# Antibody variants against a PAS domain-containing protein

A surface that mixes charged and nonpolar groups poses a chemical problem: a binder must cover the nonpolar patches while compensating the charges it removes from water. The largely helical site on this target, a PAS domain-containing protein from Alcaligenaceae, set that problem for an antibody Fv. All structures and binding outcomes here were computed, and experiments might show otherwise.

Target sequence: MHSTIDTRMLNIAQEAALHGIGPMSLGEALTAALILNRCDWLRERGYSIAEALDRIGPEWTARLREVERQFYDDVTQARLRFTFEILPHPADSGCFTLRLLEGGQEVGGGQFSTHGKVTRFTDEQSAYDEALATGRSWLVAKQAAVFPELSQ

Starting design: VH: EVQLVQSGAEVKKPGESLKISCKGSGYTFTKFAIGWVRQMPGKGLEWMGYIGPKSATERYSEKFKVQVTISADKSISTAYLQWSSLKASDTAMYYCARYMQPTKYGVDKEVWGQGTLVTVSS VL: DIVMTQTPLSLSVTPGQPASISCRSSQSLLSFDGNNYLHWYLQKPGQSPQLLIYEASNRISGVPDRFSGSGSGTDFTLKISRVEAEDVGVYYCMQKLEFPWTFGQGTKVEIK

Structure prediction before any mutation:
Amino acid sequence: MHSTIDTRMLNIAQEAALHGIGPMSLGEALTAALILNRCDWLRERGYSIAEALDRIGPEWTARLREVERQFYDDVTQARLRFTFEILPHPADSGCFTLRLLEGGQEVGGGQFSTHGKVTRFTDEQSAYDEALATGRSWLVAKQAAVFPELSQ
Amino acid sequence: EVQLVQSGAEVKKPGESLKISCKGSGYTFTKFAIGWVRQMPGKGLEWMGYIGPKSATERYSEKFKVQVTISADKSISTAYLQWSSLKASDTAMYYCARYMQPTKYGVDKEVWGQGTLVTVSS
Amino acid sequence: DIVMTQTPLSLSVTPGQPASISCRSSQSLLSFDGNNYLHWYLQKPGQSPQLLIYEASNRISGVPDRFSGSGSGTDFTLKISRVEAEDVGVYYCMQKLEFPWTFGQGTKVEIK
């Protein structure tokens, strides 16, 4: 269950994770930095961790750990919406279909085949490996784009 | 001295594209957000959005979100405002601003560009 | 969106006399940290806007002490204790509490 403080702090964290702290108020910027573990943001405003905790006050400080936990749970849930699968073609050995999924709905993909028109792989393993690499690369990119300021 | 210098006045026709610039100097460009403000002739100020130039993270007023694109090139300390298809209603003065950034030690100066007049008429 | 309403919209002042401009917001601008995210700008004729007062009452360095800001929550006031010729222009209040940031309509200050 969220308090009004927790809801406000979560919104600050989400905004900062999407857009950075840029022109946020000082209190909001410090709060975001503490939740997202961005000590560089604290340093940009001239604050140590202890000074930032003092500046945001005891009521908000008391909520930091729970809000941090909830925020990263929300990040995990948002990122889990992106998946991919690789399906062998039932009638065509050496052909794999990459399916890129968002919320269970196919949003992209392609064919990886030993007889492709644009890219032709020398064997089944090469075709599969490229399909896998493509799916993994897409997944990493999509998950990072959910909250661009969280990428490490 | 901290300065924001904007590109010169533009006269355009409806449907044309345009990209105006705002070059910052005298400070570390990647440290401050750059915002854009519209002032229609004889009217007040309207905040359009900002860009954080370190990560190129944009935030738009919903009114302007589909009308313009805000971008930056940190290698040349320049922010941009662009339209893919101008309308007569885009006729206005456009200002860029480096927003103040409050710190423990006070505030850094907020600095505005001189403005770029954009006139769109048939 | 937070609506910012300024009164008066136009003000004619004898040099050396005080001026007062009111700004009212549709929502409280008082944040959790005890600060009001209300700012005052002056746009002199033919010039870009310049920030005068940040967070309701703090003068920017170089702004004369005849300018003072006060107020909290939804009601804010900019006062000029002795208006000078260089003070003419349009004064705007602006909130930076939540997006989109919004300006008041402006108050034009002129010398009689």
């Amino acid at each position: 269950m969220h308090s009004t403080i927790d809801t406000r702090m979560l919104n600050i964290a989400q905004e900062a994770a999407l857009h950075g702290i840029g022109p946020m108020s000082l209190g909001e910027a410090l709060t975001a930095a503490l939740i997202l573990n961005r000590c560089d943001w604290l340093r940009e405003r001239g604050y140590s961790i202890a000074e930032a905790l003092d500046r945001i006050g005891p009521e908000w400080t008391a909520r930091l750990r729970e809000v941090e936990r909830q925020f990263y749970d929300d990040v995990t849930q948002a990122r889990l919406r992106f998946t991919f699968e690789i399906l062998p073609h039932p009638a065509d050995s050496g052909c794999f279909t990459l399916r890129l999924l968002e919320g269970g709905q196919e949003v992209g993909g392609g064919q990886f085949s030993t007889h492709g028109k644009v890219t032709r792989f020398t064997d089944e393993q090469s075709a599969y490996d490229e399909a896998l690499a493509t799916g993994r690369s897409w997944l990493v990119a999509k998950q990072a784009a959910v909250f661009p300021e969280l990428s490490q | 001295e901290v300065q924001l210098v904007q590109s010169g006045a533009e006269v355009k026709k409806p449907g044309e594209s345009l990209k105006i610039s705002c070059k910052g100097s005298g400070y570390t460009f990647t440290k401050f957000a750059i915002g854009w403000v519209r002032q229609m002739p004889g009217k007040g100020l309207e905040w359009m959005g900002y860009i954080g130039p370190k990560s190129a993270t944009e935030r738009y007023s919903e009114k302007f979100k589909v009308q313009v694109t805000i971008s930056a090139d940190k290698s040349i300390s320049t922010a941009y405002l662009q339209w893919s298809s101008l309308k007569a209603s885009d006729t206005a003065m456009y200002y860029c601003a480096r927003y103040m950034q409050p710190t423990k030690y006070g505030v850094d100066k907020e600095v505005w560009g001189q403005g770029t007049l954009v006139t769109v008429s048939s | 969106d937070i609506v910012m309403t300024q009164t008066p919209l136009s003000l004619s002042v004898t040099p050396g006399q005080p001026a007062s401009i009111s700004c009212r917001s549709s929502q409280s601008l008082l944040s959790f940290d005890g600060n009001n995210y209300l700012h005052w700008y002056l746009q002199k004729p033919g010039q870009s806007p310049q920030l005068l007062i940040y967070e309701a009452s703090n003068r920017i360095s170089g702004v004369p002490d005849r300018f003072s800001g006060s107020g909290s929550g939804t009601d804010f006031t900019l006062k000029i204790s002795r208006v000078e010729a260089e003070d003419v222009g349009v004064y705007y209040c602006m909130q930076k509490l939540e997006f989109p940031w919004t300006f008041g309509q402006g108050t034009k200050v002129e010398i009689k």

Numbering is sequential along each chain. Antibody residues are marked VH or VL, and unmarked residues belong to the target. Each variant was made from, and compared with, the best design up to that point, called the working design.

## VH Lys104Arg/Tyr105Phe

VH Lys104 formed a salt bridge with Glu51, lay against Tyr47 and hydrogen-bonded to the backbone of Arg45 and Gly46. VH Tyr105 grazed Gly46. With arginine and phenylalanine substituted, the working design was predicted to remain the better binder. The variant could not be placed reliably, leaving the cause unresolved.

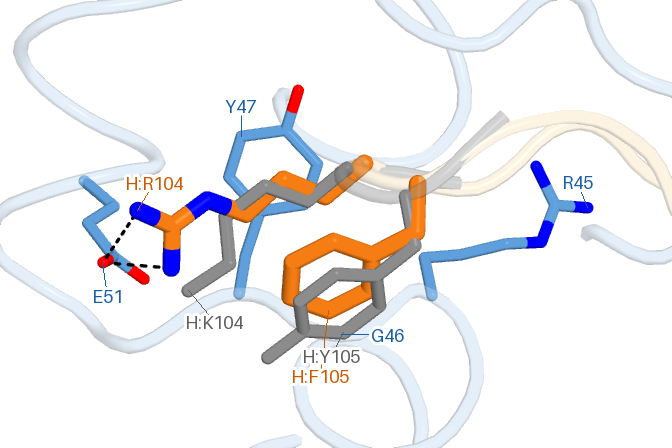
VH Lys104Arg/Tyr105Phe near Arg45, Gly46, Tyr47 and Glu51, with old side chains gray, new ones orange and target residues blue. Dashes in these pictures mark polar contacts in a single prediction; the text goes by what most predictions agree on, which may be fewer bonds.

## VH Thr57Leu/VL Phe99His

VH Thr57 rested against His19, and VL Phe99 against Glu15. With leucine and histidine there, the modelled grip neither tightened nor loosened, and neither mutation was kept. Leucine also reached Leu18 and Pro148, but histidine only brushed Glu15 and nearby hydrogen bonds disappeared, so gains may have offset losses.

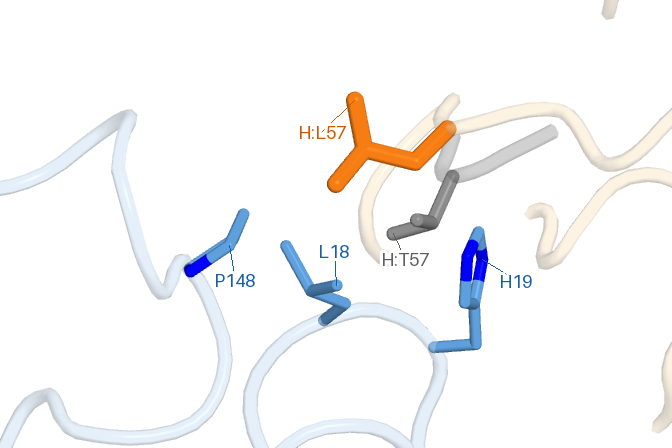
VH Thr57Leu beside Leu18, His19 and Pro148, with the old binder overlaid on the new pose.

## VH Gln101Trp/VL Asp33Gln

VH Gln101 touched Arg45, while VL Asp33 formed a salt bridge with Arg55. The binder bearing tryptophan and glutamine was predicted to perform like the working design and was set aside. Tryptophan added contact with Gly22, and glutamine met Ile56 and Trp60, perhaps compensating for the lost salt bridge.

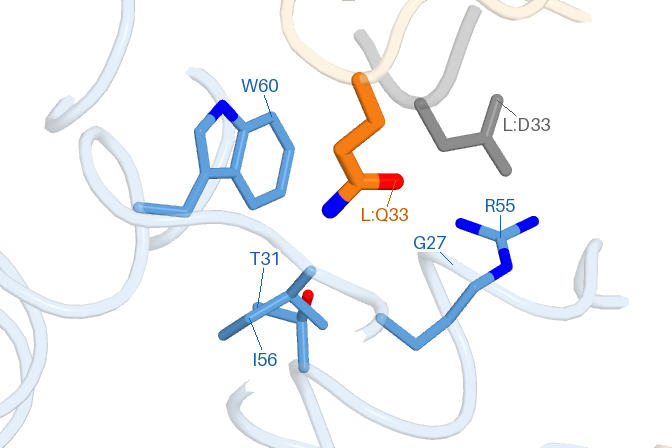
VL Asp33Gln with Gly27, Thr31, Arg55, Ile56 and Trp60.

## VL Asn35Glu

Neutral VL Asn35 scarcely reached Arg55. Mutation to glutamate strengthened predicted binding, and this variant became the working design. The new side chain formed a salt bridge with Arg55, probably because it supplied both a complementary charge and an extra methylene of reach.

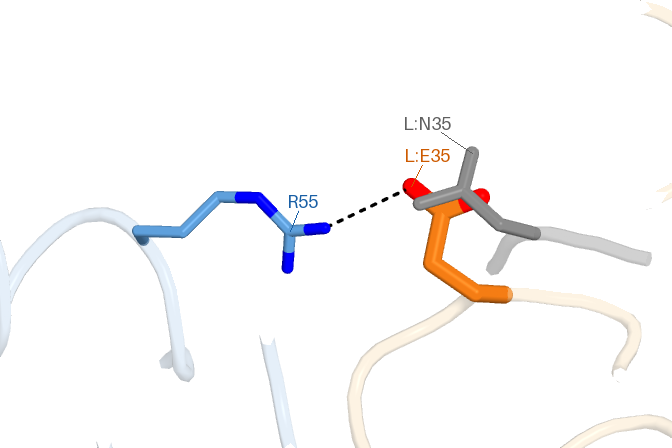
VL Asn35Glu beside Arg55.

## VH Ser55His

VH Ser55 touched Pro148 and hydrogen-bonded to Glu149. With histidine, computed binding was higher, and the mutation was carried forward. Histidine preserved both interactions and also lay against Glu149, which gained a salt bridge from VH Lys54. The imidazole ring probably helped by adding contact surface while remaining a hydrogen-bond donor.

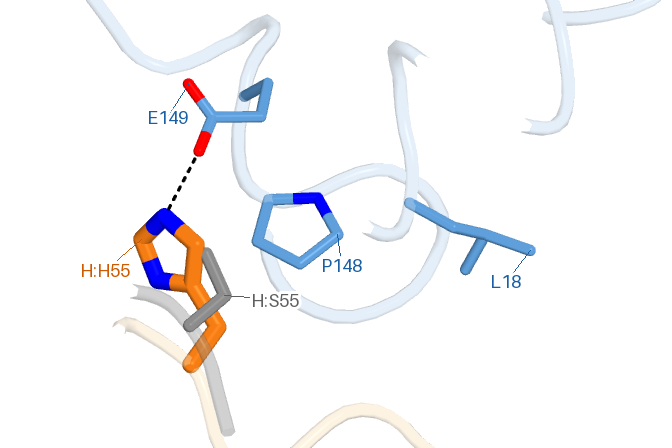
VH Ser55His with Leu18, Pro148 and Glu149.

## VH Thr57Ser/Pro102Val

VH Thr57 now touched and hydrogen-bonded to Leu18 and His19. VH Pro102 contacted Ser25 and Leu26, its backbone bonding to Arg45. Serine and valine gave parity in predicted affinity and were not adopted. Some packing against Leu18 and Ser25 was lost, but both positions retained their hydrogen bonds, which may explain the tolerance.

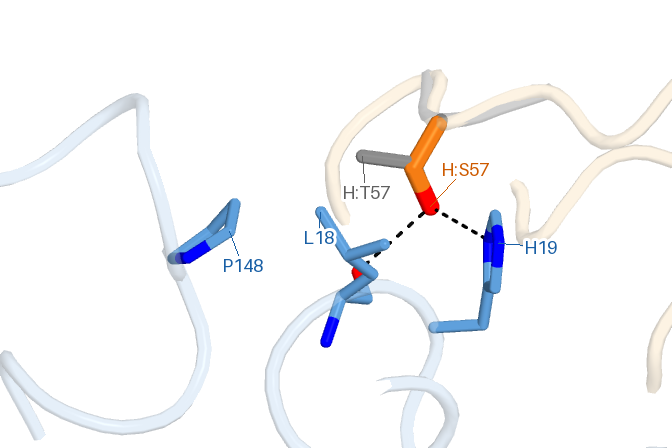
VH Thr57Ser near Leu18, His19 and Pro148.

## VH Arg59Gly/Pro102Trp

Glycine replaced VH Arg59, the salt-bridge partner of Glu15, and tryptophan replaced VH Pro102 beside Ser25 and Leu26. The working design was predicted to remain by far the better binder. No dependable structure emerged for the variant. Charge loss and crowding by the bulky indole were both plausible causes, but could not be separated.

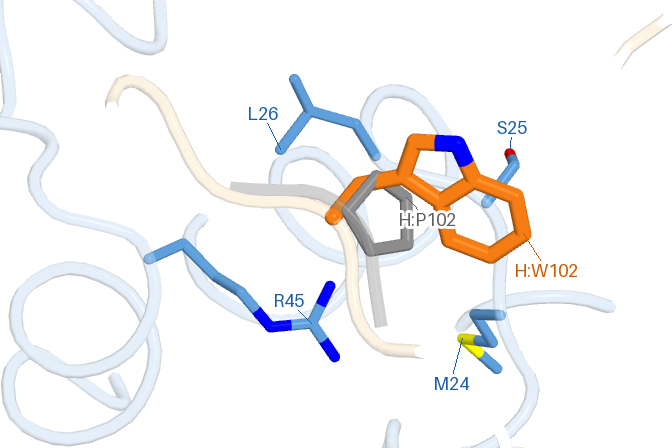
VH Pro102Trp with Met24, Ser25, Leu26 and Arg45.

## VH Glu58Phe/Thr103Gln

VH Glu58 skimmed His19, and VH Thr103 leaned on Arg45. With phenylalanine and glutamine, the predicted grip loosened, so the variant was dropped. Both contacts persisted. A hydrogen bond elsewhere, from VL Ser31 to Arg8, vanished, but it had also done so in VH Thr57Ser/Pro102Val without penalty. The contacts therefore offered no clear explanation.

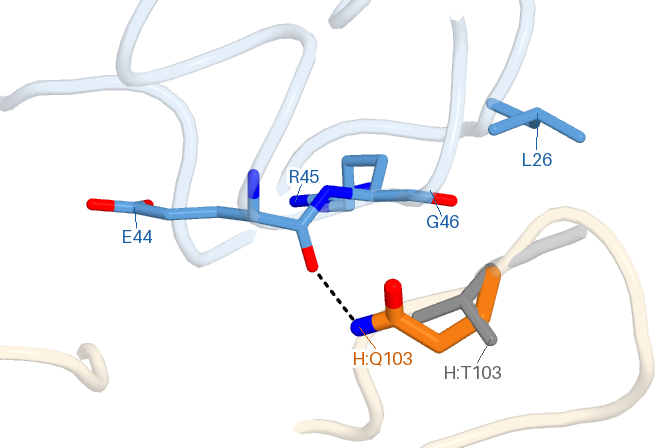
VH Thr103Gln near Leu26, Glu44, Arg45 and Gly46.

## VL Ser31Asp

VL Ser31 hydrogen-bonded to Arg8. The binder bearing aspartate performed like the working design in the predictions and was not retained. Aspartate formed a salt bridge with Arg8 and touched Trp60, while VL Glu35 lost packing against Arg55. Desolvating a charge costs energy, so replacing an existing hydrogen bond with an ion pair may have yielded little.

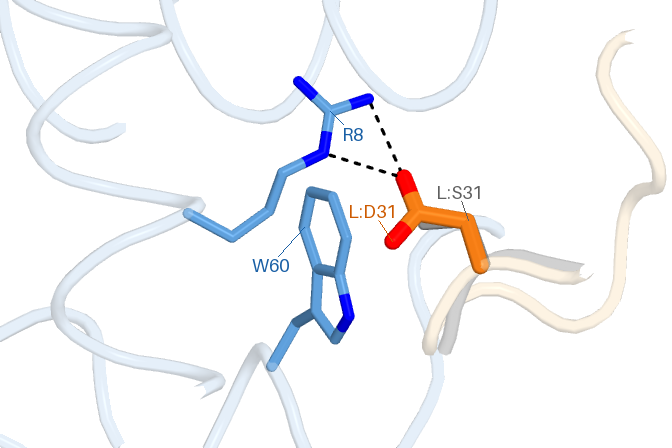
VL Ser31Asp beside Arg8 and Trp60.

## VH Pro102Val/VL Tyr37Leu

VH Pro102 lay against Ser25 and Leu26, while VL Tyr37 hydrogen-bonded to Ser25 and contacted Glu28. Valine and leucine together strengthened predicted binding, and both entered the working design. Valine kept the Leu26 contact and the backbone bond to Arg45, leucine only grazed Ser25 and Glu28, and VH Tyr105 settled against Gly46. The loops may have seated more comfortably, although neither mutation was tested alone.

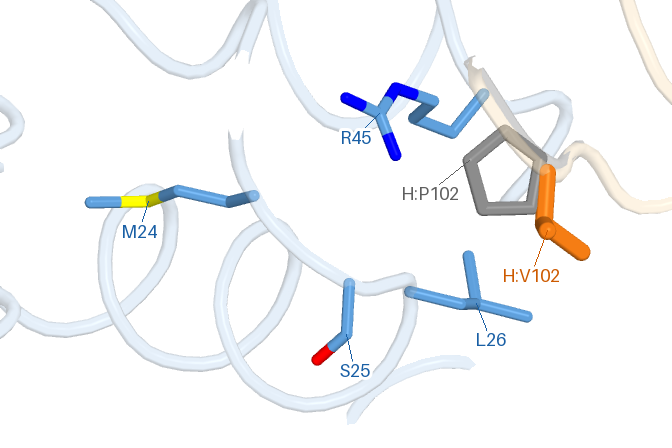
VH Pro102Val with Met24, Ser25, Leu26 and Arg45.

## VH Thr57Arg

VH Thr57 hydrogen-bonded to Leu18 and His19 and touched Pro148. For arginine, computed binding was steady, so threonine stayed. Arginine still lay against Leu18 and His19 but bonded instead to the backbone of Ala145, and VH Lys54 lost its bridge to Glu149. The longer side chain apparently traded interactions without net benefit.

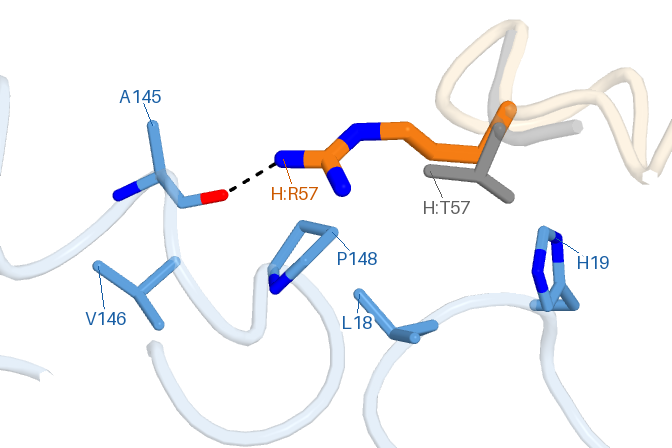
VH Thr57Arg among Leu18, His19, Ala145, Val146 and Pro148.

## VH Tyr50Lys/VL Phe99Gly

VH Tyr50 covered His19 and Pro23 and hydrogen-bonded to Glu15, which VL Phe99 also touched. With lysine and glycine, the modelled grip loosened, and the pair was discarded. Lysine formed a salt bridge with Glu15, while glycine made no lasting contact. The new ion pair probably could not repay the lost aromatic packing.

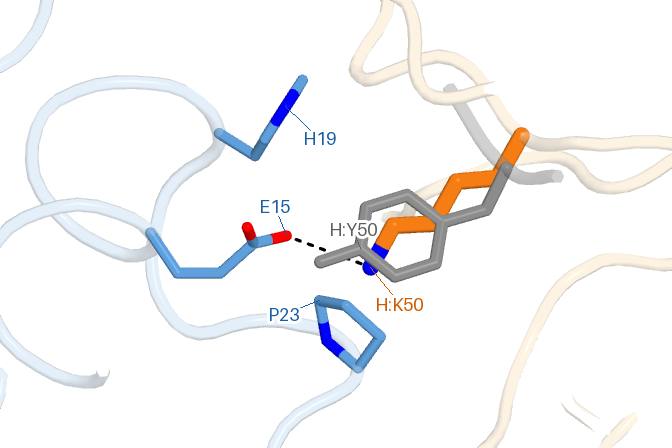
VH Tyr50Lys near Glu15, His19 and Pro23.

## VH Arg59Asn/Gln101Arg

VH Arg59 paired with Glu15, while VH Gln101 touched Arg45 and bonded to the Gly22 backbone. Asparagine and arginine left predicted affinity level and were not kept. Asparagine hydrogen-bonded to Glu15 and touched His19. Arginine brought a like charge close to Arg45, a cost possibly balanced by new contacts, including a salt bridge from VH Lys31 to Glu44.

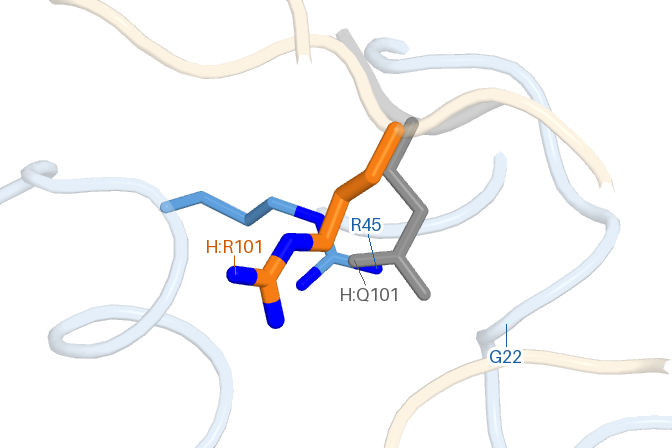
VH Gln101Arg beside Gly22 and Arg45.

## VH Glu58Ala/VL Phe99His

VH Glu58 made marginal contact with His19, and VL Phe99 rested on Glu15. With alanine and histidine installed, the variant was predicted to outperform the working design, and replaced it. Both new residues merely brushed those partners. Elsewhere, VH Lys104 gained packing against Glu51, and VL Phe32 against Gly27 and Ile56, though hydrogen bonds to Glu15 and Glu149 were lost. The benefit may have been indirect and could not be assigned to either mutation.

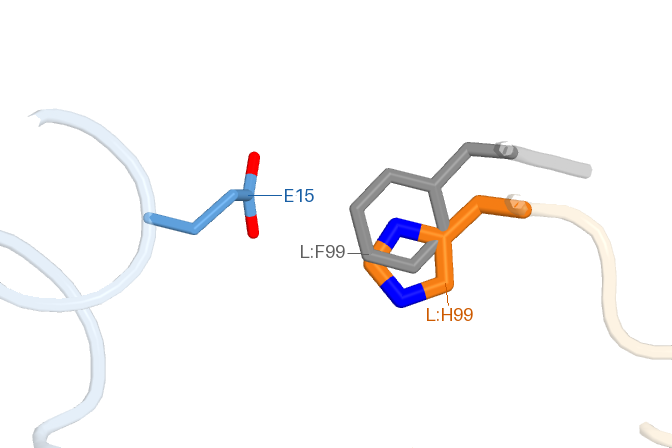
VL Phe99His beside Glu15.

## VL Phe32Asn/Leu37His

VL Phe32 lay across Gly27, Ile56 and Trp60, and VL Leu37 now touched Ser25. With asparagine and histidine, the predicted grip was about the same, and the working design stood. Asparagine contacted Ile5 and Trp60 and hydrogen-bonded to Glu59, while histidine bonded to Arg8 and touched Glu28. Polar interactions seemed to substitute for nonpolar ones.

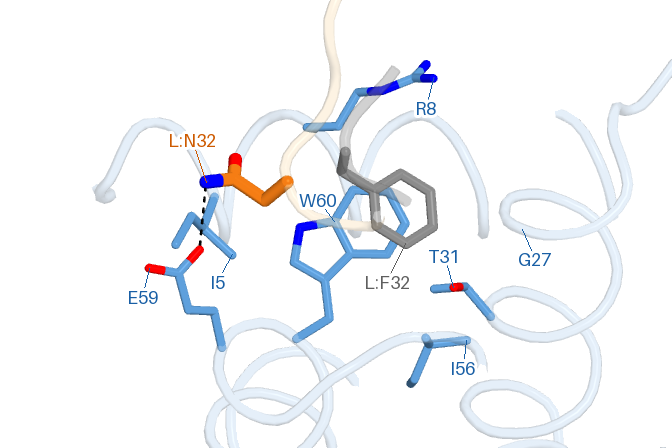
VL Phe32Asn with Ile5, Gly27, Ile56, Glu59 and Trp60.

## VH Tyr99Ile

VH Tyr99 had no consistent partner on the target. The binder bearing isoleucine was predicted to match the working design and was not adopted. Isoleucine reached Pro23, but other antibody residues already covered that proline, so further contact may have added little.

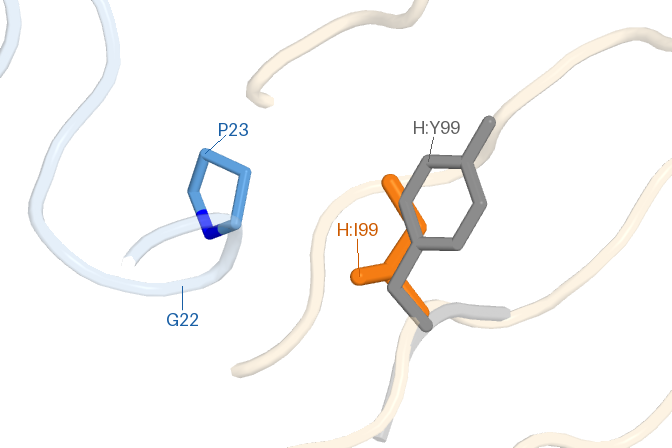
VH Tyr99Ile near Gly22 and Pro23.

## VH Ser55His/Glu58Ala/Pro102Val with VL Asn35Glu/Tyr37Leu/Phe99His

The best design overall carried these six mutations. Its interface was modelled with confidence, and its predicted binding was far better than that of the starting design.

Final design: VH: EVQLVQSGAEVKKPGESLKISCKGSGYTFTKFAIGWVRQMPGKGLEWMGYIGPKHATARYSEKFKVQVTISADKSISTAYLQWSSLKASDTAMYYCARYMQVTKYGVDKEVWGQGTLVTVSS VL: DIVMTQTPLSLSVTPGQPASISCRSSQSLLSFDGENLLHWYLQKPGQSPQLLIYEASNRISGVPDRFSGSGSGTDFTLKISRVEAEDVGVYYCMQKLEHPWTFGQGTKVEIK

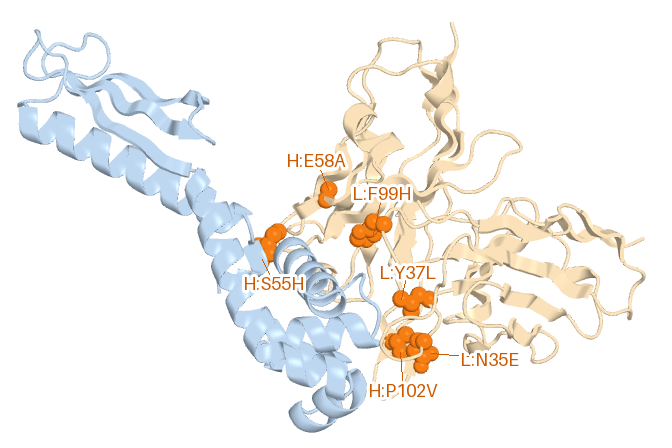
The final complex, with the target pale blue, the binder pale orange and side chains that differ from the start as orange spheres.

## What the target wanted from a binder

The predictions favored complementary charges: acidic VL Asp33 and VL Glu35 facing Arg55, and basic VH Lys104, VH Lys54 and VH Arg59 facing Glu51, Glu149 and Glu15, respectively. Packing came from aromatic VH Tyr50 and VL Trp101 around Pro23, compact VH Val102 against Leu26, and VL Phe32 against Trp60, although a polar alternative was tolerated there.

The clearest preferences, each isolated by a single mutation, were glutamate at VL 35 and histidine, a hydrogen-bonding ring, at VH 55. VH Val102 with VL Leu37, and VH Ala58 with VL His99, were favored only as pairs. VH 57 accepted varied side chains.

The predictions disfavored removing the rings at VH 50 and VL 99 together, the pair VH Glu58Phe/Thr103Gln, the seemingly conservative VH Lys104Arg/Tyr105Phe and, most strongly, glycine at VH 59 combined with tryptophan at VH 102. A new salt bridge improved predicted binding where the old residue had contributed little, but brought no net gain in variants where it replaced an existing hydrogen bond or aromatic packing.